Engineer: The binder covers a surface of short strands and loops on a bacterial transferase, where arginines and acidic side chains surround a few nonpolar ones.

The target sequence is: MNILQGQFCVIFPDVKIGEGTRLGNFVLIRSNTRIGKDCTIGSYVDIEGEVSIGDHVSLQSSCYLTRGVVIEDEVFCGPRVTTMNDRRICHRRKHLIFERAAPRILRAARVGGGSVLLPGVTIGENAFVGAGSVVVKDVADGVIVLGNPARVIGRVPPEEIL

The starting design, an 89-residue minibinder, is: GLEEKRNKVLEDIDNFDGTNFSGLRPASSLMDLAEASPPKEKAKLKAKIKKLRKFVYGESLYGGSSDNPDYKKMSKEEKKEIIRKIILS

Predicted structure:
């Protein structure tokens, strides 16, 4: 592995990390996770496992990625972006069945710090999620959303599209 | 140029290993090719990317990326053949 990493990281043995990717301090990466090349994984990022992350992705400090998340190339997630993947939150409700629904963040999307992505949402290509948003449904390609719940407030200018 | 981008797509198909990570590679290289292509070809390639994402990630709001039941029960070879058909059709 040709990567730079900080101190006190816990990286499970089967994790694969591409060339040029840099990790901060106190990063946790659990099993069946693959990260592409030239990524930046900030300090205190916690990746639950079974996560697929492409190339040139930036995850700022303290992002939390639930099991099953897919992040395509060129995505930026600001600090403390959190995903959810448990639709029912069954805890002790014996009549409910766990349904995992991992969010997907498509190519070149930018997710503002402190945002929460609810189970199963897709953040479209080049979409922009304003900081502190709670995203409850899919965000279309090139759309700007903001708020709790996040609402469309505009479109990403052409000069910012990758 | 375009030929190099086409070769990258073919390389990504050939390197498919059954994981979601390897399944997202052709979507990425196809997008690079699409952005360099004339409008009619760009639209065709973007349609292929949507089909590929649907096959690998699923499309429903509540389905999640790794929750496509048909995808999970296929062999690596079956998955690769379907991905090849989507891209090369």

Analyst: All structures and effects on binding here are computed, not measured. Each mutant is compared with the reference, the best design so far.

Engineer: What does R53K/G63S do?

Analyst: The modelled interface deteriorates, and no reliable pose emerges. The binder's Arg53, in helix 3, forms salt bridges with the target's Glu72 and Glu125 and rests against Leu106. Lysine keeps the charge but may be less able to span both carboxylates. The loop replacement at Gly63, which has no steady contact, could also contribute.

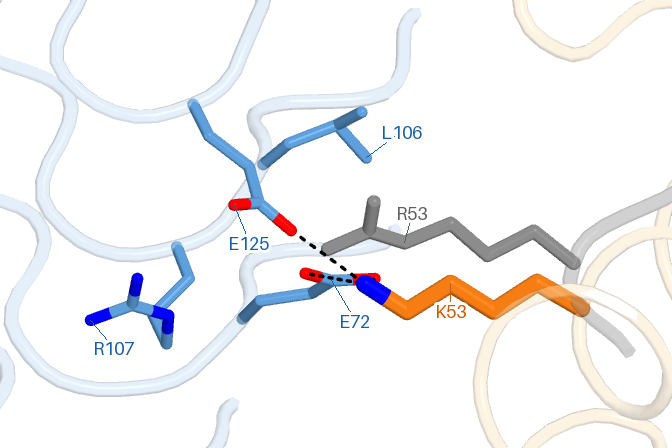
R53K beside the target's Glu72, Leu106, Arg107 and Glu125, with the old side chain gray, the new one orange and target residues blue. Each close-up shows one of several predicted models, with close polar atoms joined by dashes; the discussion ignores those that don't recur across predictions.

Engineer: And F21M/R25Y/Y57H?

Analyst: The modelled interface deteriorates, leaving the placement uncertain. In binder helix 2, Phe21 lies against the target's Arg34, Gly36 and Ile53, while Arg25 pairs with Asp55 and Asp73. Tyr57, in binder helix 3, covers the target's Val70 and Arg104 and hydrogen-bonds to Glu72. The mutant gives up a ring, a charge and a phenolic hydroxyl together, so their effects are inseparable.

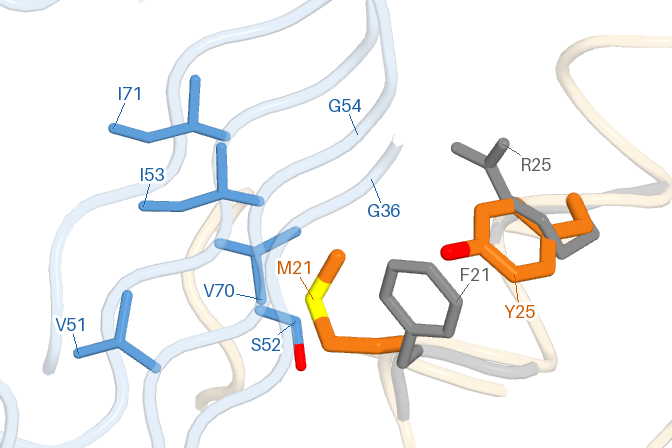
F21M/R25Y overlaid on the reference pose, near the target's Gly36, Ser52, Ile53 and Val70.

Engineer: How does N20I/Y57M fare?

Analyst: The modelled interface deteriorates, without a dependable pose. The binder's Asn20, in helix 2, only grazes the target's Ser52. Losing Tyr57 seems likelier to matter, since methionine cannot donate its hydrogen bond to the target's Glu72.

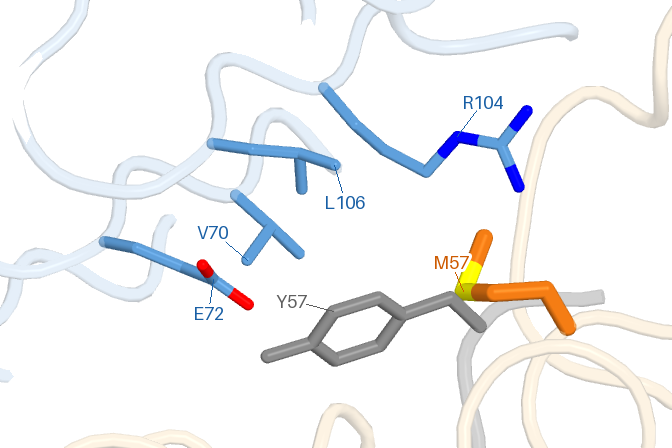
Y57M overlaid on the reference pose, with the target's Val70, Glu72, Arg104 and Leu106.

Engineer: What about F21S/G58Y/D67E?

Analyst: Here the modelled interface deteriorates, and the docking is unresolved. The binder's loop residues Gly58 and Asp67 merely brush the target's Arg104 and Arg100, respectively. Serine is probably too small to replace the Phe21 ring, although a bulky tyrosine could also distort the loop.

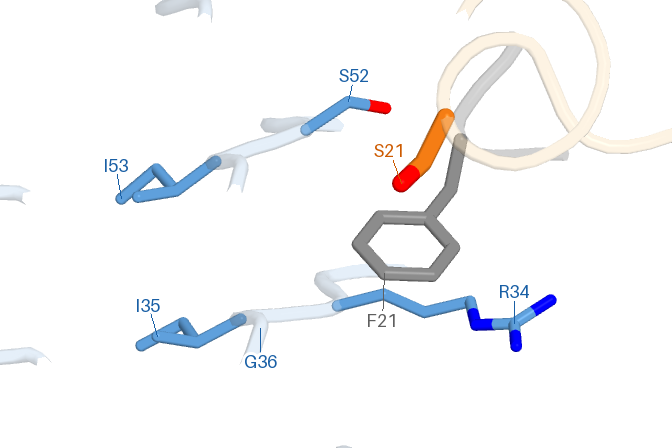
F21S overlaid on the reference pose, by the target's Arg34, Gly36 and Ile53.

Engineer: What happens with F21D/S60G/L61Q?

Analyst: The modelled interface deteriorates, with no trustworthy pose. Aspartate might seem a partner for the target's Arg34, but it puts a charge where the binder's Phe21 provides nonpolar packing. That is a plausible cause, though the binder's Ser60 and Leu61, loop residues in marginal contact, change too.

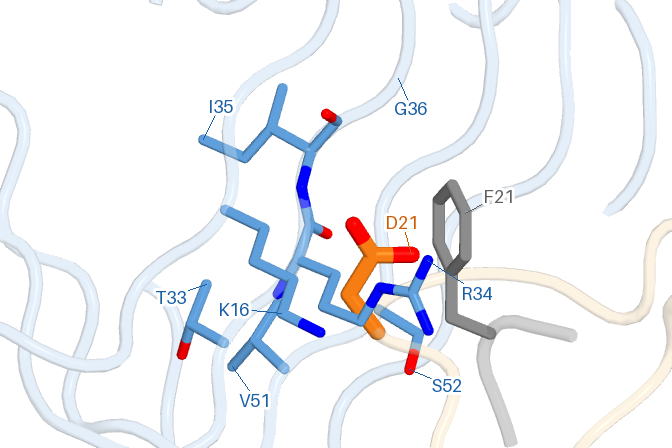
F21D overlaid on the reference pose, near the target's Arg34, Gly36 and Ser52.

Engineer: And R25K/S28F/D67G?

Analyst: The modelled interface deteriorates, and the binder's position becomes unclear. Its Arg25 and Ser28, both in helix 2, share the target's Asp73. Lysine has fewer hydrogen-bond donors than arginine and phenylalanine's side chain has none, which may suit this acidic patch poorly. Glycine could also loosen the binder's loop.

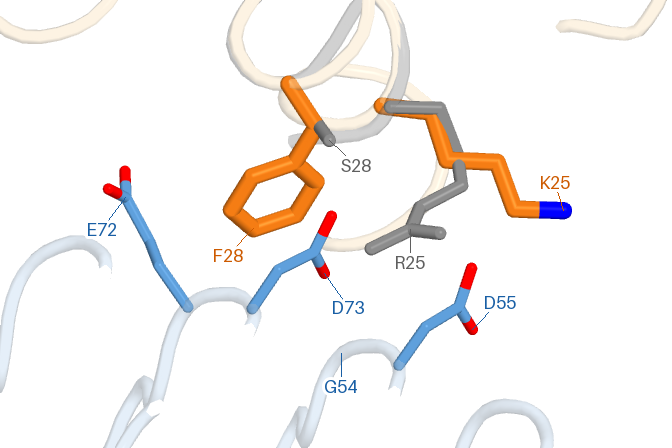
R25K/S28F overlaid on the reference pose, with the target's Asp55, Glu72 and Asp73.

Engineer: What comes of L61Y/G63N?

Analyst: The modelled interface deteriorates, with no convincing pose. The binder's Leu61 just reaches the target's Asp138, and Gly63 has no regular partner, so lost contacts explain little. Larger side chains may crowd this loop.

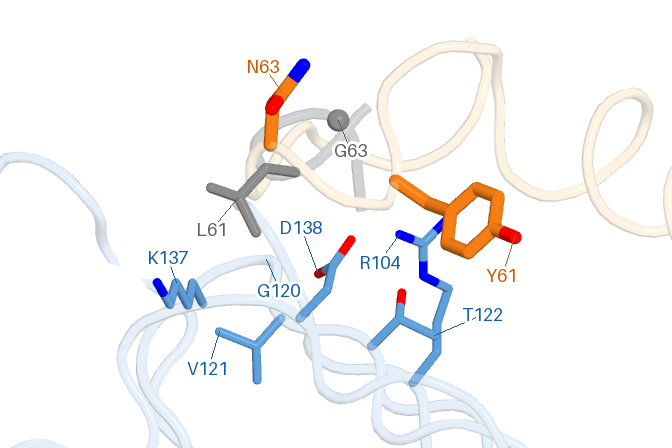
L61Y/G63N overlaid on the reference pose, near the target's Arg104, Gly120 and Asp138.

Engineer: What does D32K do alone?

Analyst: The modelled interface improves, and this mutant becomes the reference. Position 32, in binder helix 2, has no steady target contact with either side chain, and the binder's Arg25 even loses its salt bridge to the target's Asp73. The contacts do not explain the gain, though the charge reversal might help at a distance.

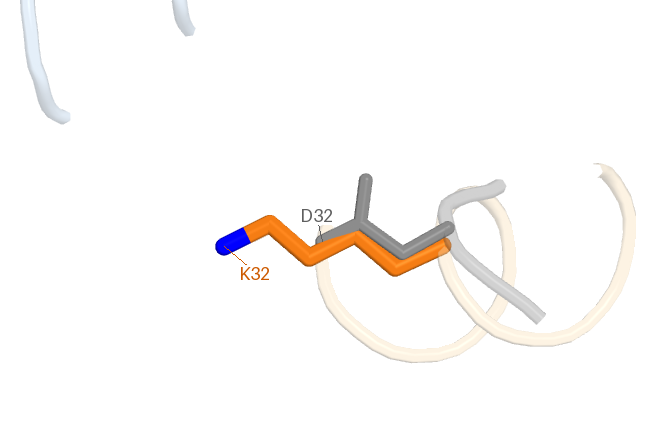
D32K, with no target residue close enough to be drawn.

Engineer: How about M31Y/L61G?

Analyst: The modelled interface improves, so both replacements carry forward. In binder helix 2, Tyr31 keeps methionine's packing against the target's Arg107 and adds a hydrogen bond to it. Where Leu61 has no steady contact, the binder's Gly61 hydrogen-bonds through its backbone to the target's Gly120 and Asp138, perhaps because glycine lets the loop come closer. The binder's Gly64 also gains a backbone bond to the target's Arg87, and the Arg25 bridge to Asp73 returns. Either replacement could drive the gain.

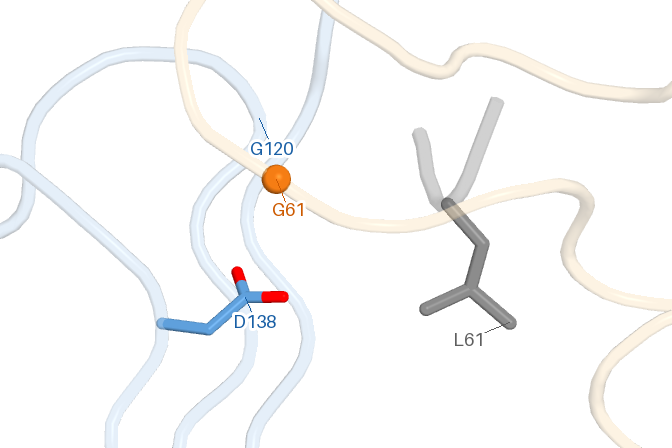
L61G with the old binder overlaid on the new pose, beside the target's Gly120 and Asp138.

Engineer: And K5L/E59N?

Analyst: The modelled interface is essentially unchanged, and the reference stays. Position 5, in binder helix 1, makes no steady contact either way. In the binder's loop, Asn59 forms a backbone hydrogen bond to the target's Arg104, which Glu59 only skims. An added bond need not bring a net gain.

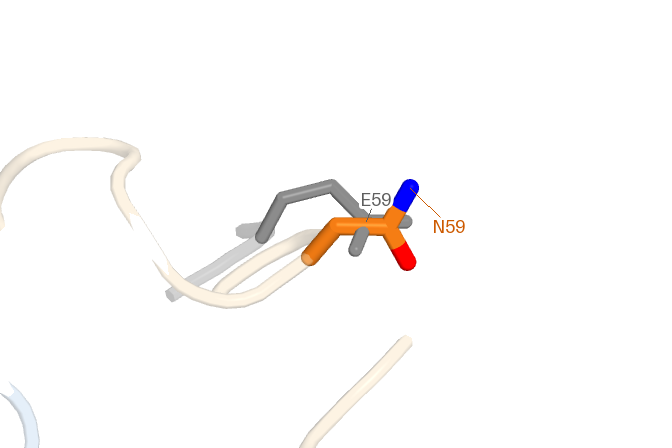
E59N, with no target residue near enough to be drawn.

Engineer: What is the result of F21L/G61A?

Analyst: The modelled interface deteriorates sharply, and no reliable pose remains. Leucine is nonpolar but lacks the flat face that the binder's Phe21 lays against the target's Arg34, Gly36 and Ser52. Alanine's methyl group might also disturb the backbone bonds of the binder's Gly61.

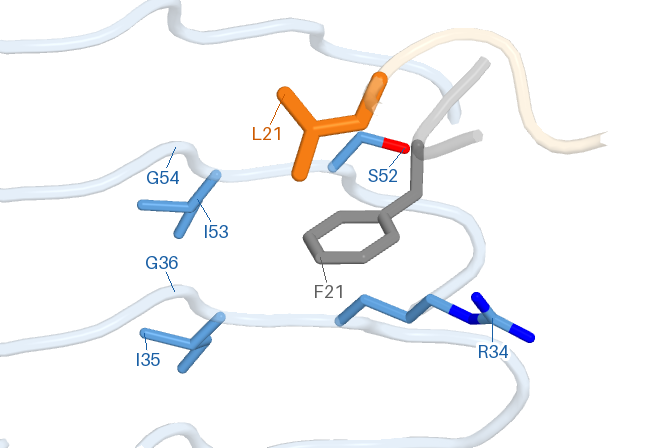
F21L by the target's Arg34, Gly36, Ser52 and Ile53.

Engineer: What about K5L/N20I/I49R?

Analyst: The modelled interface improves, making this the reference. In binder helix 3, Arg49 forms a salt bridge with the target's Glu125 where isoleucine has no steady contact, although it also comes near the positive Arg107. The binder's Ile20 touches the target's Val70 more lightly than Asn20 does, and Leu5 makes no steady contact. The salt bridge is the likeliest contributor, but it is not isolated. With N20I tolerated here, the earlier N20I/Y57M result points more toward Tyr57.

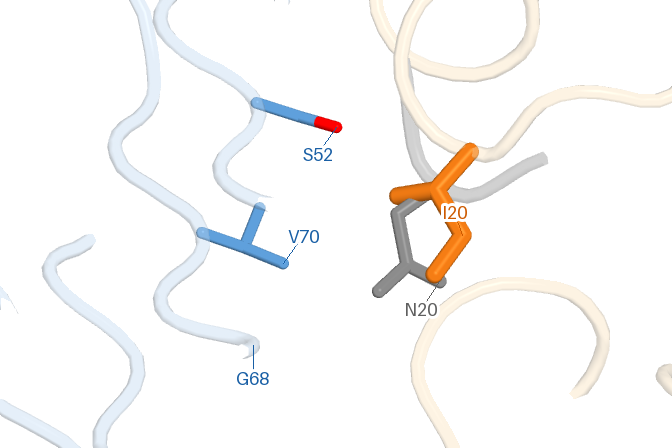
N20I near the target's Ser52, Gly68 and Val70.

Engineer: How does D17K/F21L/R25I turn out?

Analyst: The modelled interface deteriorates greatly, with no settled placement. The binder's loop residue Asp17 pairs with the target's Arg34, which lysine would be expected to repel. Isoleucine cannot keep the Arg25 salt bridge to the target's Asp55, and the Phe21 ring goes too.

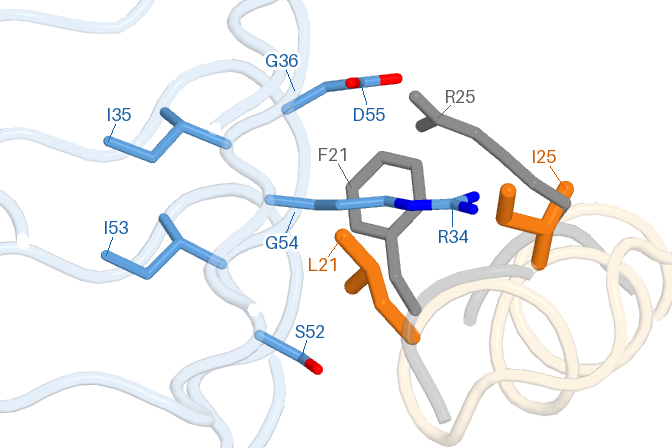
F21L/R25I overlaid on the reference pose, with the target's Arg34, Ile53 and Asp55.

Engineer: And Y31M/S65D?

Analyst: The modelled interface deteriorates. The binder's Met31 still leans on the target's Arg107 but lacks tyrosine's hydrogen bonds to that residue and to the Leu162 backbone. Asp65, in the binder's loop, gains only glancing contact with the target's Arg100 and Ala101. This suggests that the hydroxyl matters, though S65D may share the cost.

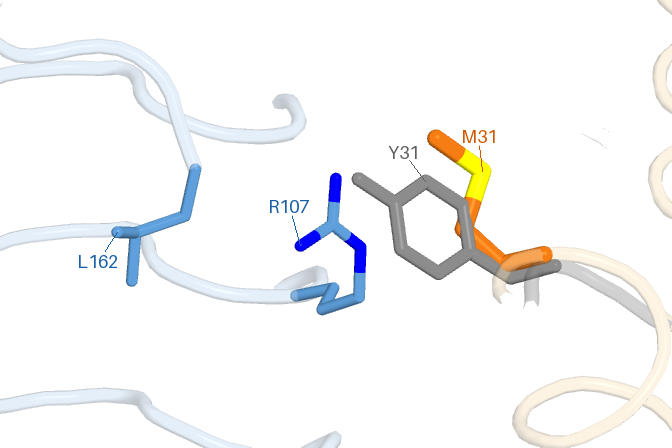
Y31M beside the target's Arg107 and Leu162.

Engineer: What does I20V/Y31R/Y62F give?

Analyst: The modelled interface deteriorates by a large margin. The binder's Arg31 packs against the target's Arg107, but loses tyrosine's hydrogen bonds and brings like charges together, which is probably the main cost. The binder's position 20 and loop position 62 touch the target only lightly, before and after.

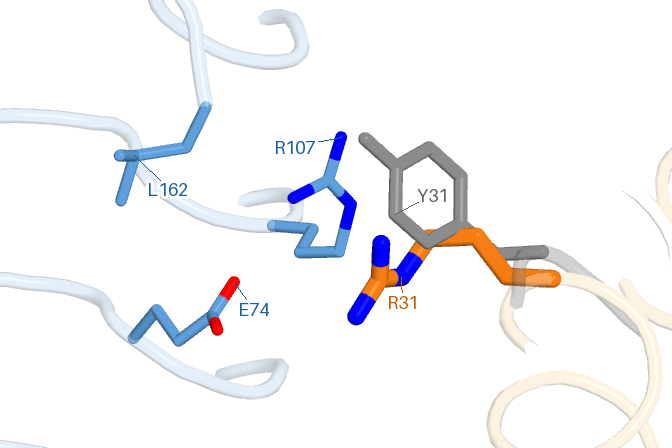
Y31R with the target's Glu74, Arg107 and Leu162.

Engineer: And F21L/G63H?

Analyst: The modelled interface deteriorates severely, and the pose is uncertain. The binder's Gly63 only brushes the target's Arg87, but histidine may crowd the loop. Every mutant lacking Phe21 fares poorly, as does every one lacking Gly63, so neither replacement can be singled out.

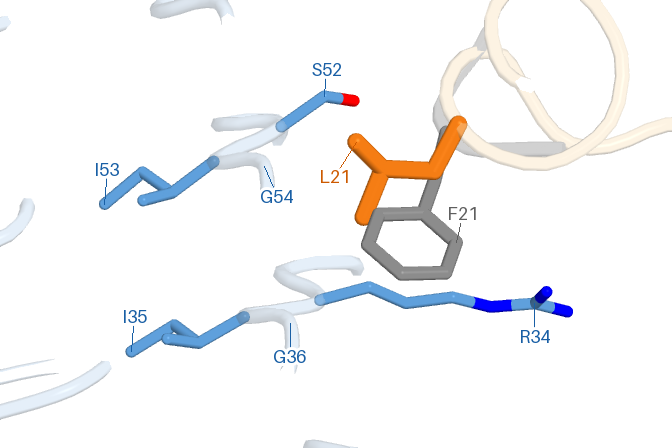
F21L overlaid on the reference pose, near the target's Arg34, Ile35, Gly36 and Ile53.

Engineer: What happens with D17T/Y31H/R49P?

Analyst: The modelled interface deteriorates steeply, leaving no credible pose. The binder loses the charges that pair Asp17 with the target's Arg34 and Arg49 with Glu125. Histidine may be too short to reproduce the Tyr31 hydrogen bonds, and proline could break helix 3.

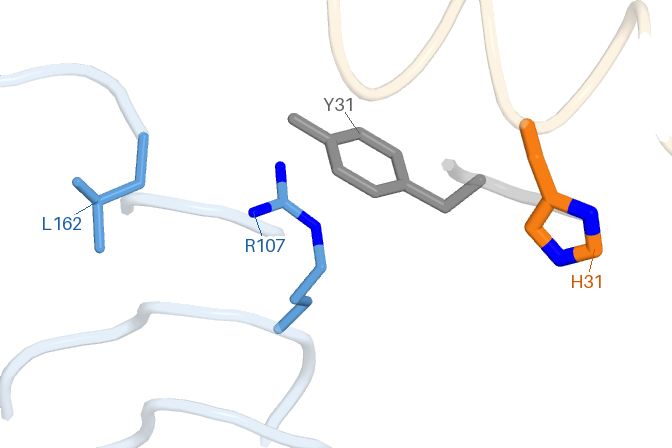
Y31H overlaid on the reference pose, by the target's Arg107 and Leu162.

Engineer: How does P26L/A43E fare?

Analyst: The modelled interface improves, and both replacements are kept. Neither position, in binder helices 2 and 3, has steady target contact before or after. The binder's Leu24 gains packing on the target's Gly54 and Glu72, while Phe21 shifts from Ile35 and Ile53 toward Ser52. Removing proline may let helix 2 settle differently, but the contacts give no direct explanation.

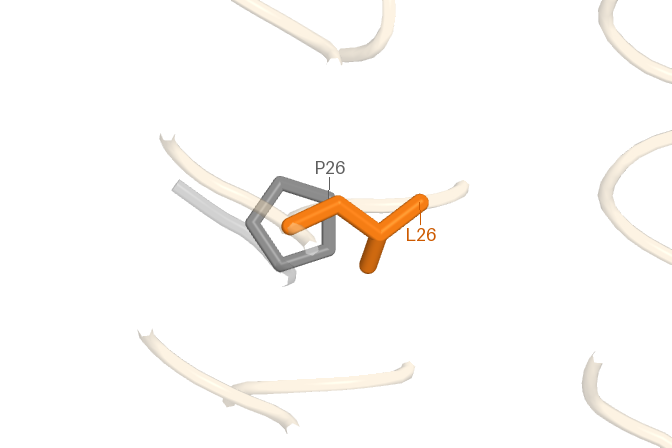
P26L, with no target residue within drawing range.

Engineer: Which design is best overall?

Analyst: This last one, which carries K5L/N20I/P26L/M31Y/D32K/A43E/I49R/L61G. Its predicted interface is confident and far better than the starting one.

Its sequence is: GLEELRNKVLEDIDNFDGTIFSGLRLASSLYKLAEASPPKEKEKLKAKRKKLRKFVYGESGYGGSSDNPDYKKMSKEEKKEIIRKIILS

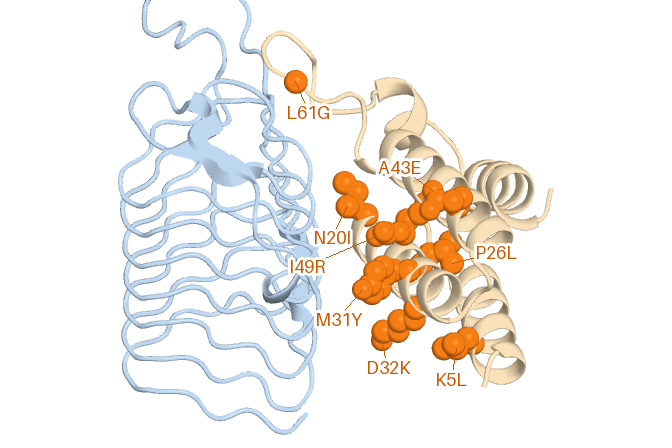
The whole final complex, with the target pale blue, the binder pale orange and side chains that differ from the start as orange spheres.

Engineer: So what does this target want from a binder?

Analyst: The predictions favor aromatic packing flanked by matched charges. The binder's Phe21 lies on the target's Arg34 and Ser52, with nonpolar Leu24 alongside. Tyrosines offer both packing and hydrogen bonds, Tyr31 at the target's Arg107 and Tyr57 at Val70, Glu72 and Arg104.

The target's acids suit arginines: binder position 25 for Asp55, 49 for Glu125, and 53 for Glu72 and Glu125. The binder's Ser28 supplies a hydroxyl for the target's Asp73, while Asp17 and Asp67 meet the target's Arg34 and Arg100. The binder's loop does best with glycine at 61 and 63, and its backbone bonds to the target's Arg87, Arg104, Gly120 and Asp138.

Most of this comes from combined replacements, so individual roles remain inferences. With that caveat, the predictions argue against removing those rings or salt bridges, swapping Arg25 or Arg53 for lysine, placing a positive charge at binder position 31, or adding bulk at the loop glycines.